The target is a site-specific integrase from Aliarcobacter butzleri.

Target sequence: MKKKKFTKIRENITEVEYQKLLIYLNGKEDLTTNTKNNLRKTFILLFFTGMRVNEVKQLKIKDINIIFEKEELIIVTHKTRKERKLFFSKEAIKQIKKHFVFDDNSKDEDFIITTKGNPLKTPNSSTFIAKVNSFIQEVLGHRYSSHSFRAE

Starting minibinder: NKLIEKIIKNFLKKRKQYKKIKKKKKKIYKKNGISDKKFKKNLKKIKKKFKKSLSKEYKQLYKKDKKKKKNKKNKKFKKFLEQTFKYLLKFFD

Computed backbone of the complex, before any changes:
Amino acid sequence: MKKKKFTKIRENITEVEYQKLLIYLNGKEDLTTNTKNNLRKTFILLFFTGMRVNEVKQLKIKDINIIFEKEELIIVTHKTRKERKLFFSKEAIKQIKKHFVFDDNSKDEDFIITTKGNPLKTPNSSTFIAKVNSFIQEVLGHRYSSHSFRAE
Amino acid sequence: NKLIEKIIKNFLKKRKQYKKIKKKKKKIYKKNGISDKKFKKNLKKIKKKFKKSLSKEYKQLYKKDKKKKKNKKNKKFKKFLEQTFKYLLKFFD
């Protein structure tokens, strides 16, 4: 009998835990507004889509529009050049639309995860991933990380 | 023990109950040929009733927690809880 346990290393995030993250983020007073917006967008996408943090970081407004229109997205990681095709349920899109409010002046090439609110700049990946994991662990504990969002 | 978690759990429980009722009523309205407009109107009334029940339970949970602890949860914490509850209601449906 071969092992075919695709065991997750950490605890899976429940909806209670996801809501707890957003609620504590809203009340966090020692983070800039830009940082709070970046983390909020990231947790929403991780929870409803199963994307990786580095994939979320690379998203642009045009990608969000494709998700809303086509209910799918092809993403390519820069380092591996591997394509991933993601499918999005109508419920996930409904929830994302409730959370994401875009400026009428937003351009297709604008990042959703920005450095100091500059739509042309996105933070360093390892720094941002560390920030995401640090906040998750602060609220939920050391057994949790961004990988805890991935169910499949 | 934790008021925030109790508020979240009550919200999720009520939302689950509402979604079950919505599904059952959609099936019945479709079977009976009742218009989408009438269905949506009825759901709005049911949703409002659930939101009122959640508000009542939130207030009861807050009162119970306040009695157990001294008045340390004053203005700031009450405001944070109100914002939390309003945030959760935004995502009821």

All structures and binding effects here come from computation, not measurement.

## Candidate 1

Binder K19 forms a salt bridge with target E91, while Q83 has no steady target contact. Is predicted binding up, down or flat after K19->R/Q83->N?

Up, and both mutations enter the reference, the best design so far. R19 keeps the bridge and N83 stays uninvolved. Arginine's broader charged group may suit glutamate, but neither mutation is tested alone.

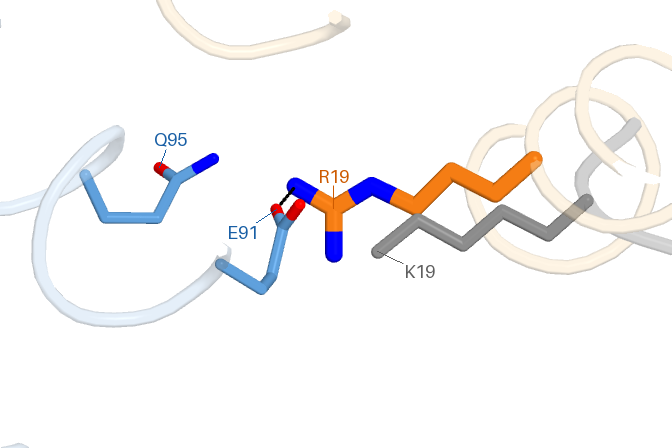
K19->R near target E91 and Q95, with the old side chain gray, the new one orange and target residues blue. The close-ups each come from a single predicted structure, whose polar contacts are dashed; the text follows the consensus of the predictions, so the two can differ.

## Candidate 2

Binder T84 rests against target I23. Should we expect T84->A to leave binding intact or change it?

Change it for the better, in the prediction, so A84 joins the reference. Alanine still touches I23, and binder L88 gains contact with target Q19. A small side chain without a hydroxyl probably suits this nonpolar spot, and alanine also favors helices.

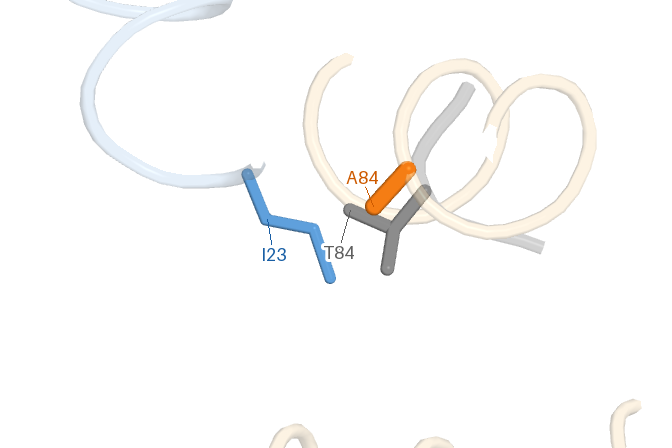
T84->A beside target I23.

## Candidate 3

Binder N1 hydrogen-bonds to target K20, and A84 touches target I23. How does N1->F/A84->L alter the modelled interaction?

It is greatly diminished, and the binder cannot be placed reliably. Phenylalanine cannot make that side-chain hydrogen bond, and leucine may crowd I23; either could be responsible.

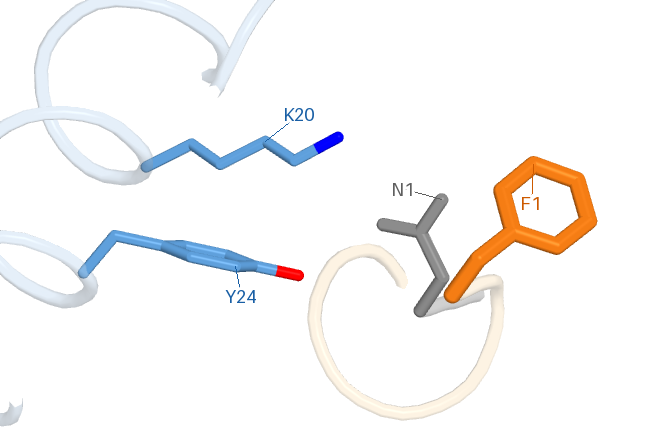
N1->F near target K20 and Y24.

## Candidate 4

Binder K76 pairs with target E29, while F80 lies against target I23, Y24 and G27. Does K76->Y/F80->I send predicted binding up, down or nowhere?

Far down. Y76 only grazes E29, and I80 has no lasting contact. Losing both a salt bridge and a broad aromatic surface likely explains the drop.

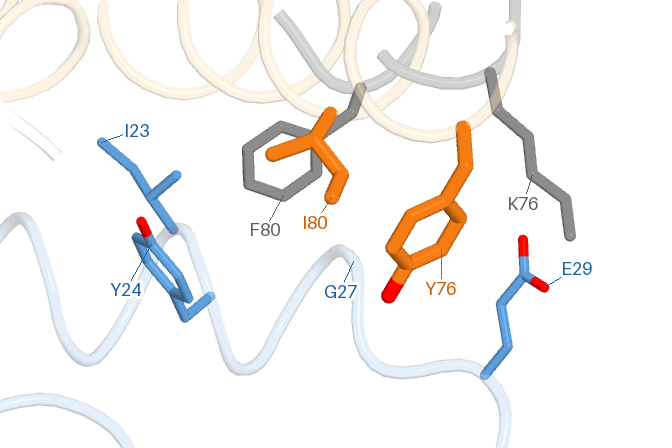
K76->Y/F80->I with target I23, Y24, G27 and E29.

## Candidate 5

Binder I8 nestles among target V16, Q19, K20 and I23, and L12 meets target E15 and V16. Should I8->L/L12->F preserve binding or change it?

Predicted binding becomes much worse, with no dependable binding position. Both replacements are hydrophobic, which suggests that shape matters here too.

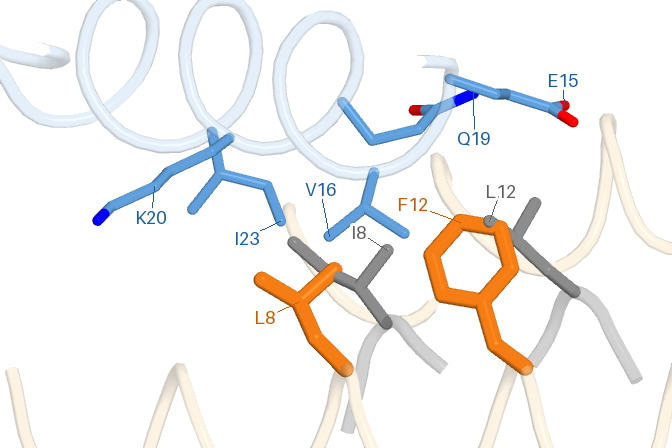
I8->L/L12->F with target E15, V16, Q19, K20 and I23.

## Candidate 6

Binder K69 sits in a loop with no steady target contact. What does K69->T do to the modelled interaction?

It leaves it essentially unaltered, and the reference stands. T69 also stays off the target, which probably explains the indifference.

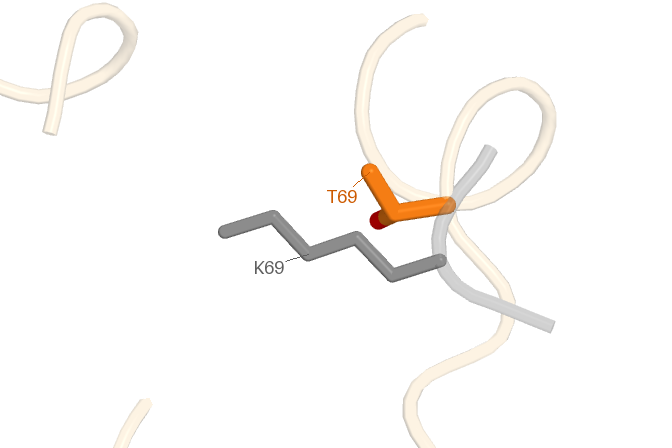
K69->T, with no target residue near enough to draw.

## Candidate 7

Binder L12 contacts target E15 and V16, while L88 contacts target Q19 and I23. Up, down or flat for predicted binding after L12->K/L88->N?

Sharply down, with no trustworthy placement of the binder. Lysine might in principle pair with E15, but replacing both leucines with polar residues probably removes hydrophobic cover from V16 and I23.

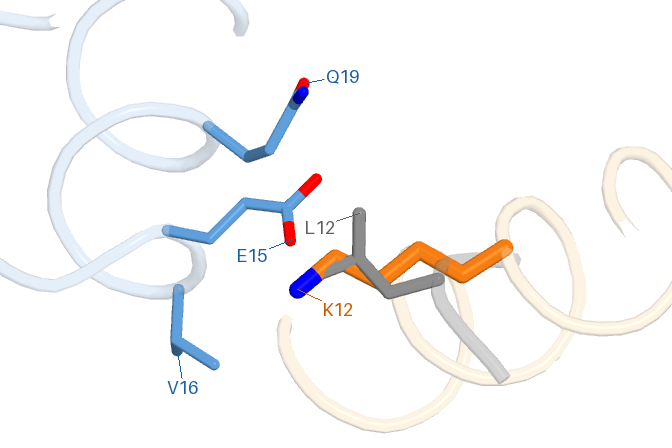
L12->K near target E15, V16 and Q19.

## Candidate 8

In the current reference, binder R19 lies near the similarly charged target K98, and Y87 leans on target L22. Would we expect R19->M/Y87->V to keep binding intact?

No, it is predicted to worsen. M19 merely brushes target K94, and V87 brushes target N26. Valine seems too short to reach L22, and methionine cannot form the salt bridge to target E91 seen earlier.

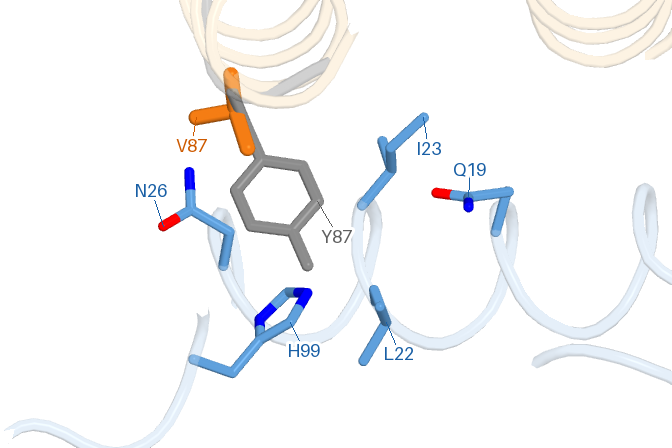
Y87->V with target Q19, L22, I23, N26 and H99.

## Candidate 9

Binder I4 touches target Y24, and D93 makes a backbone hydrogen bond with target K98. How does the modelled interaction respond to I4->M/D93->R?

It is diminished. M4 reaches both I23 and Y24 on the target, but R93 presses a positive charge against K98. Elsewhere, binder E5 and Y87 gain contacts, while K76 loses its salt bridge and F80 loses some packing. Repulsion or these shifts may outweigh the gains.

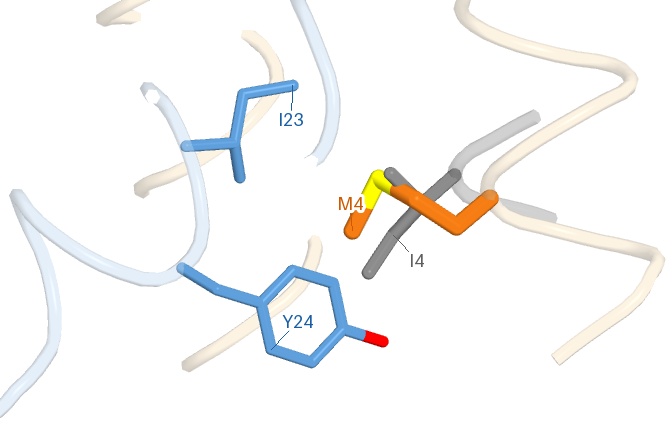
I4->M beside target I23 and Y24.

## Candidate 10

Binder N83 skims target N26, and Y87 sits against target L22. Is predicted binding up, down or flat with N83->H/Y87->M?

Roughly flat, so the reference is unchanged. H83 remains marginal, while M87 covers target L22 and I23. A long nonpolar side chain can apparently stand in for the ring.

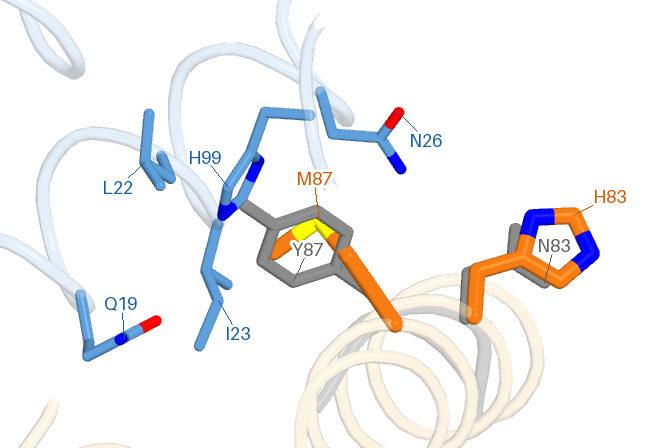
N83->H/Y87->M with target Q19, L22, I23, N26 and H99.

## Candidate 11

Binder L12 fits against target E15 and V16. Should L12->F alone leave binding intact or change it?

Change it, much for the worse, according to the prediction. F12 keeps those partners and adds target Q19, so the contacts do not explain the loss. The rigid ring may fit poorly, and this mutation could by itself account for candidate 5.

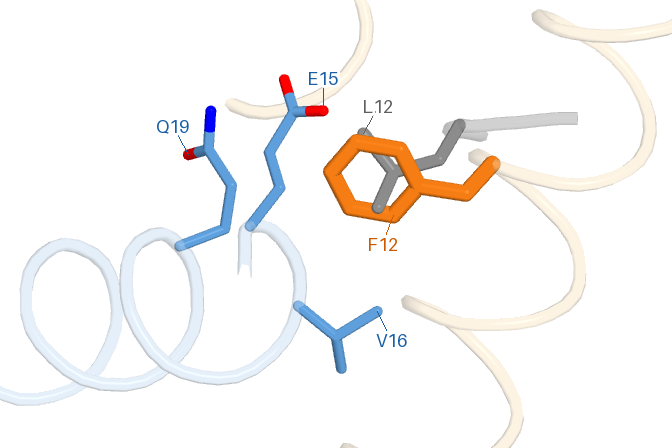
L12->F with target E15, V16 and Q19.

## Candidate 12

Binder D93, at the chain's end, has a backbone hydrogen bond with target K98. How does D93->A affect the modelled interaction?

It is about the same, and the reference stays. A93 hardly reaches K98, suggesting that neither this bond nor the acidic side chain is essential.

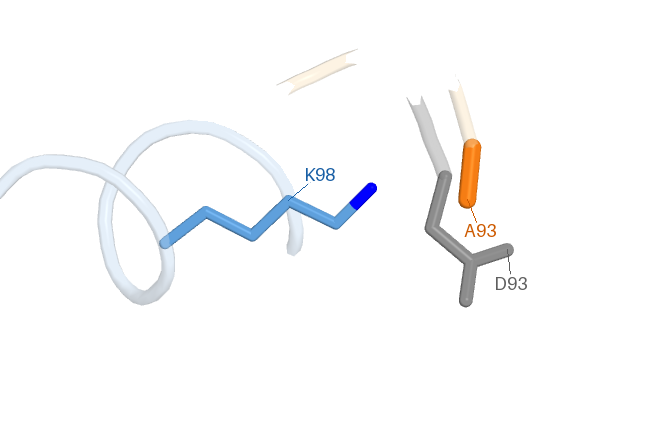
D93->A near target K98.

## Candidate 13

Binder F85 has no steady target contact, whereas F91 lies on target K98 and H99. Up, down or flat for predicted binding after F85->L/F91->N?

Up, and both mutations enter the reference. L85 stays off the target, while N91 hydrogen-bonds to H99. Binder I4 and Y87 gain contact with target I23, although K76 loses target E29 and F80 loses target G27. An amide may suit this polar edge, but the two mutations' contributions cannot be separated.

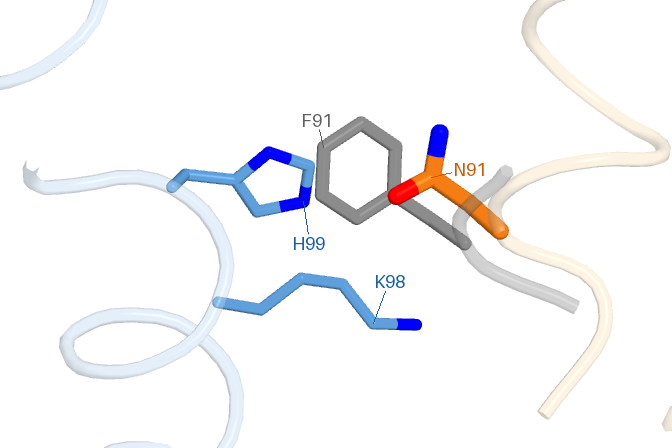
F91->N beside target K98 and H99.

## Candidate 14

Binder Y87 now covers target L22 and I23. Should we expect Y87->F to preserve binding or change it?

Predicted binding stays about level, and the reference keeps tyrosine. F87 retains both partners and adds target N26, so the hydroxyl appears dispensable.

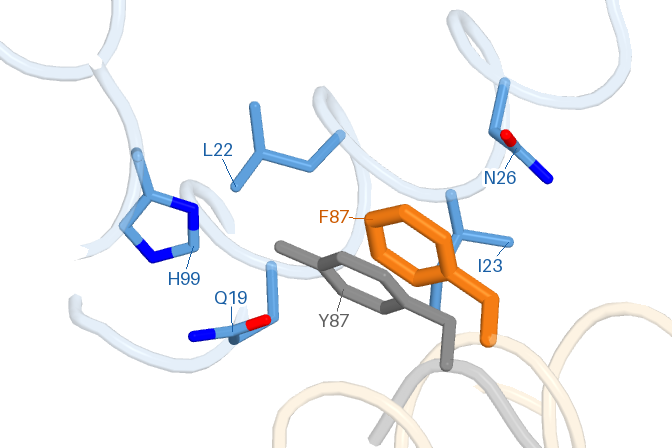
Y87->F with target Q19, L22, I23, N26 and H99.

## Candidate 15

Binder K25 makes no lasting target contact, and Y87 rests on target L22 and I23. How does K25->T/Y87->F alter the modelled interaction?

Hardly at all, and neither mutation is kept. T25 remains uninvolved, and F87 again adds target N26, consistent with both changes being neutral.

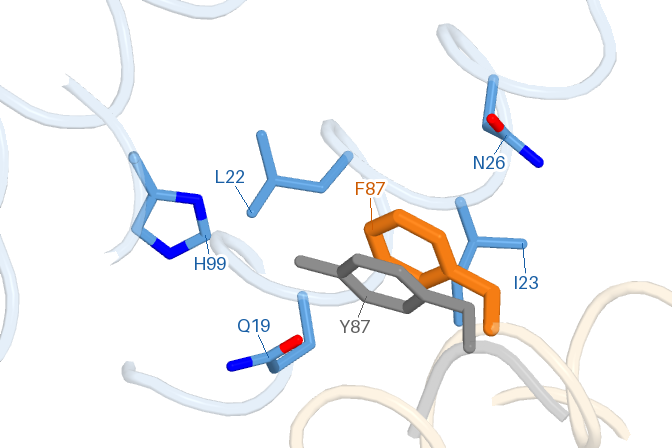
Y87->F, from the paired mutation, with target Q19, L22, I23, N26 and H99.

## The resulting design

Candidate 13 is the best overall, carrying K19->R/Q83->N/T84->A/F85->L/F91->N. Its interface is modelled with confidence, and it is predicted to bind far better than the starting design.

Final minibinder: NKLIEKIIKNFLKKRKQYRKIKKKKKKIYKKNGISDKKFKKNLKKIKKKFKKSLSKEYKQLYKKDKKKKKNKKNKKFKKFLENALKYLLKNFD

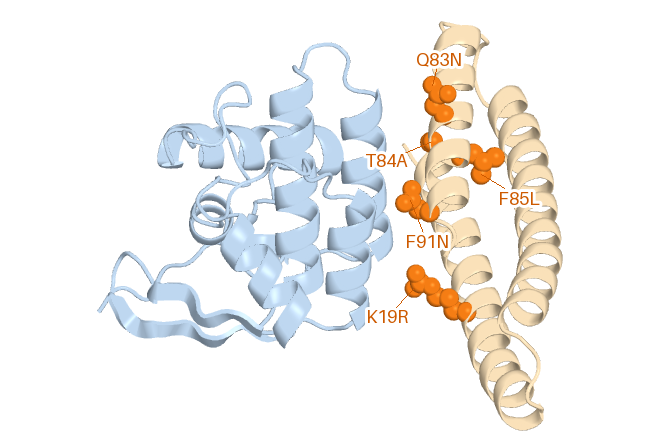
The final complex, with the target pale blue, the binder pale orange and mutated side chains as orange spheres.

## What the target wants

The predictions favor hydrophobic cover over target V16, L22, I23 and Y24, supplied by the binder's first and third helices. On the binder, they favor leucine at 12, small alanine at 84, and a long or aromatic side chain at 87. I4, I8, F80 and L88 complete the packing, though each was mutated only alongside another residue.

Around that core, the best model places polar partners: binder E5 with target K20, R15 with target E15, R19 with target E91, and N91 with target H99.

The clearest thing to avoid is phenylalanine at binder position 12. Paired mutations also caution against polar residues at 12 and 88, bulk at 84, shorter branched residues at 80 and 87, and positive charge at 93 beside target K98. Extra contacts alone do not ensure better predicted binding.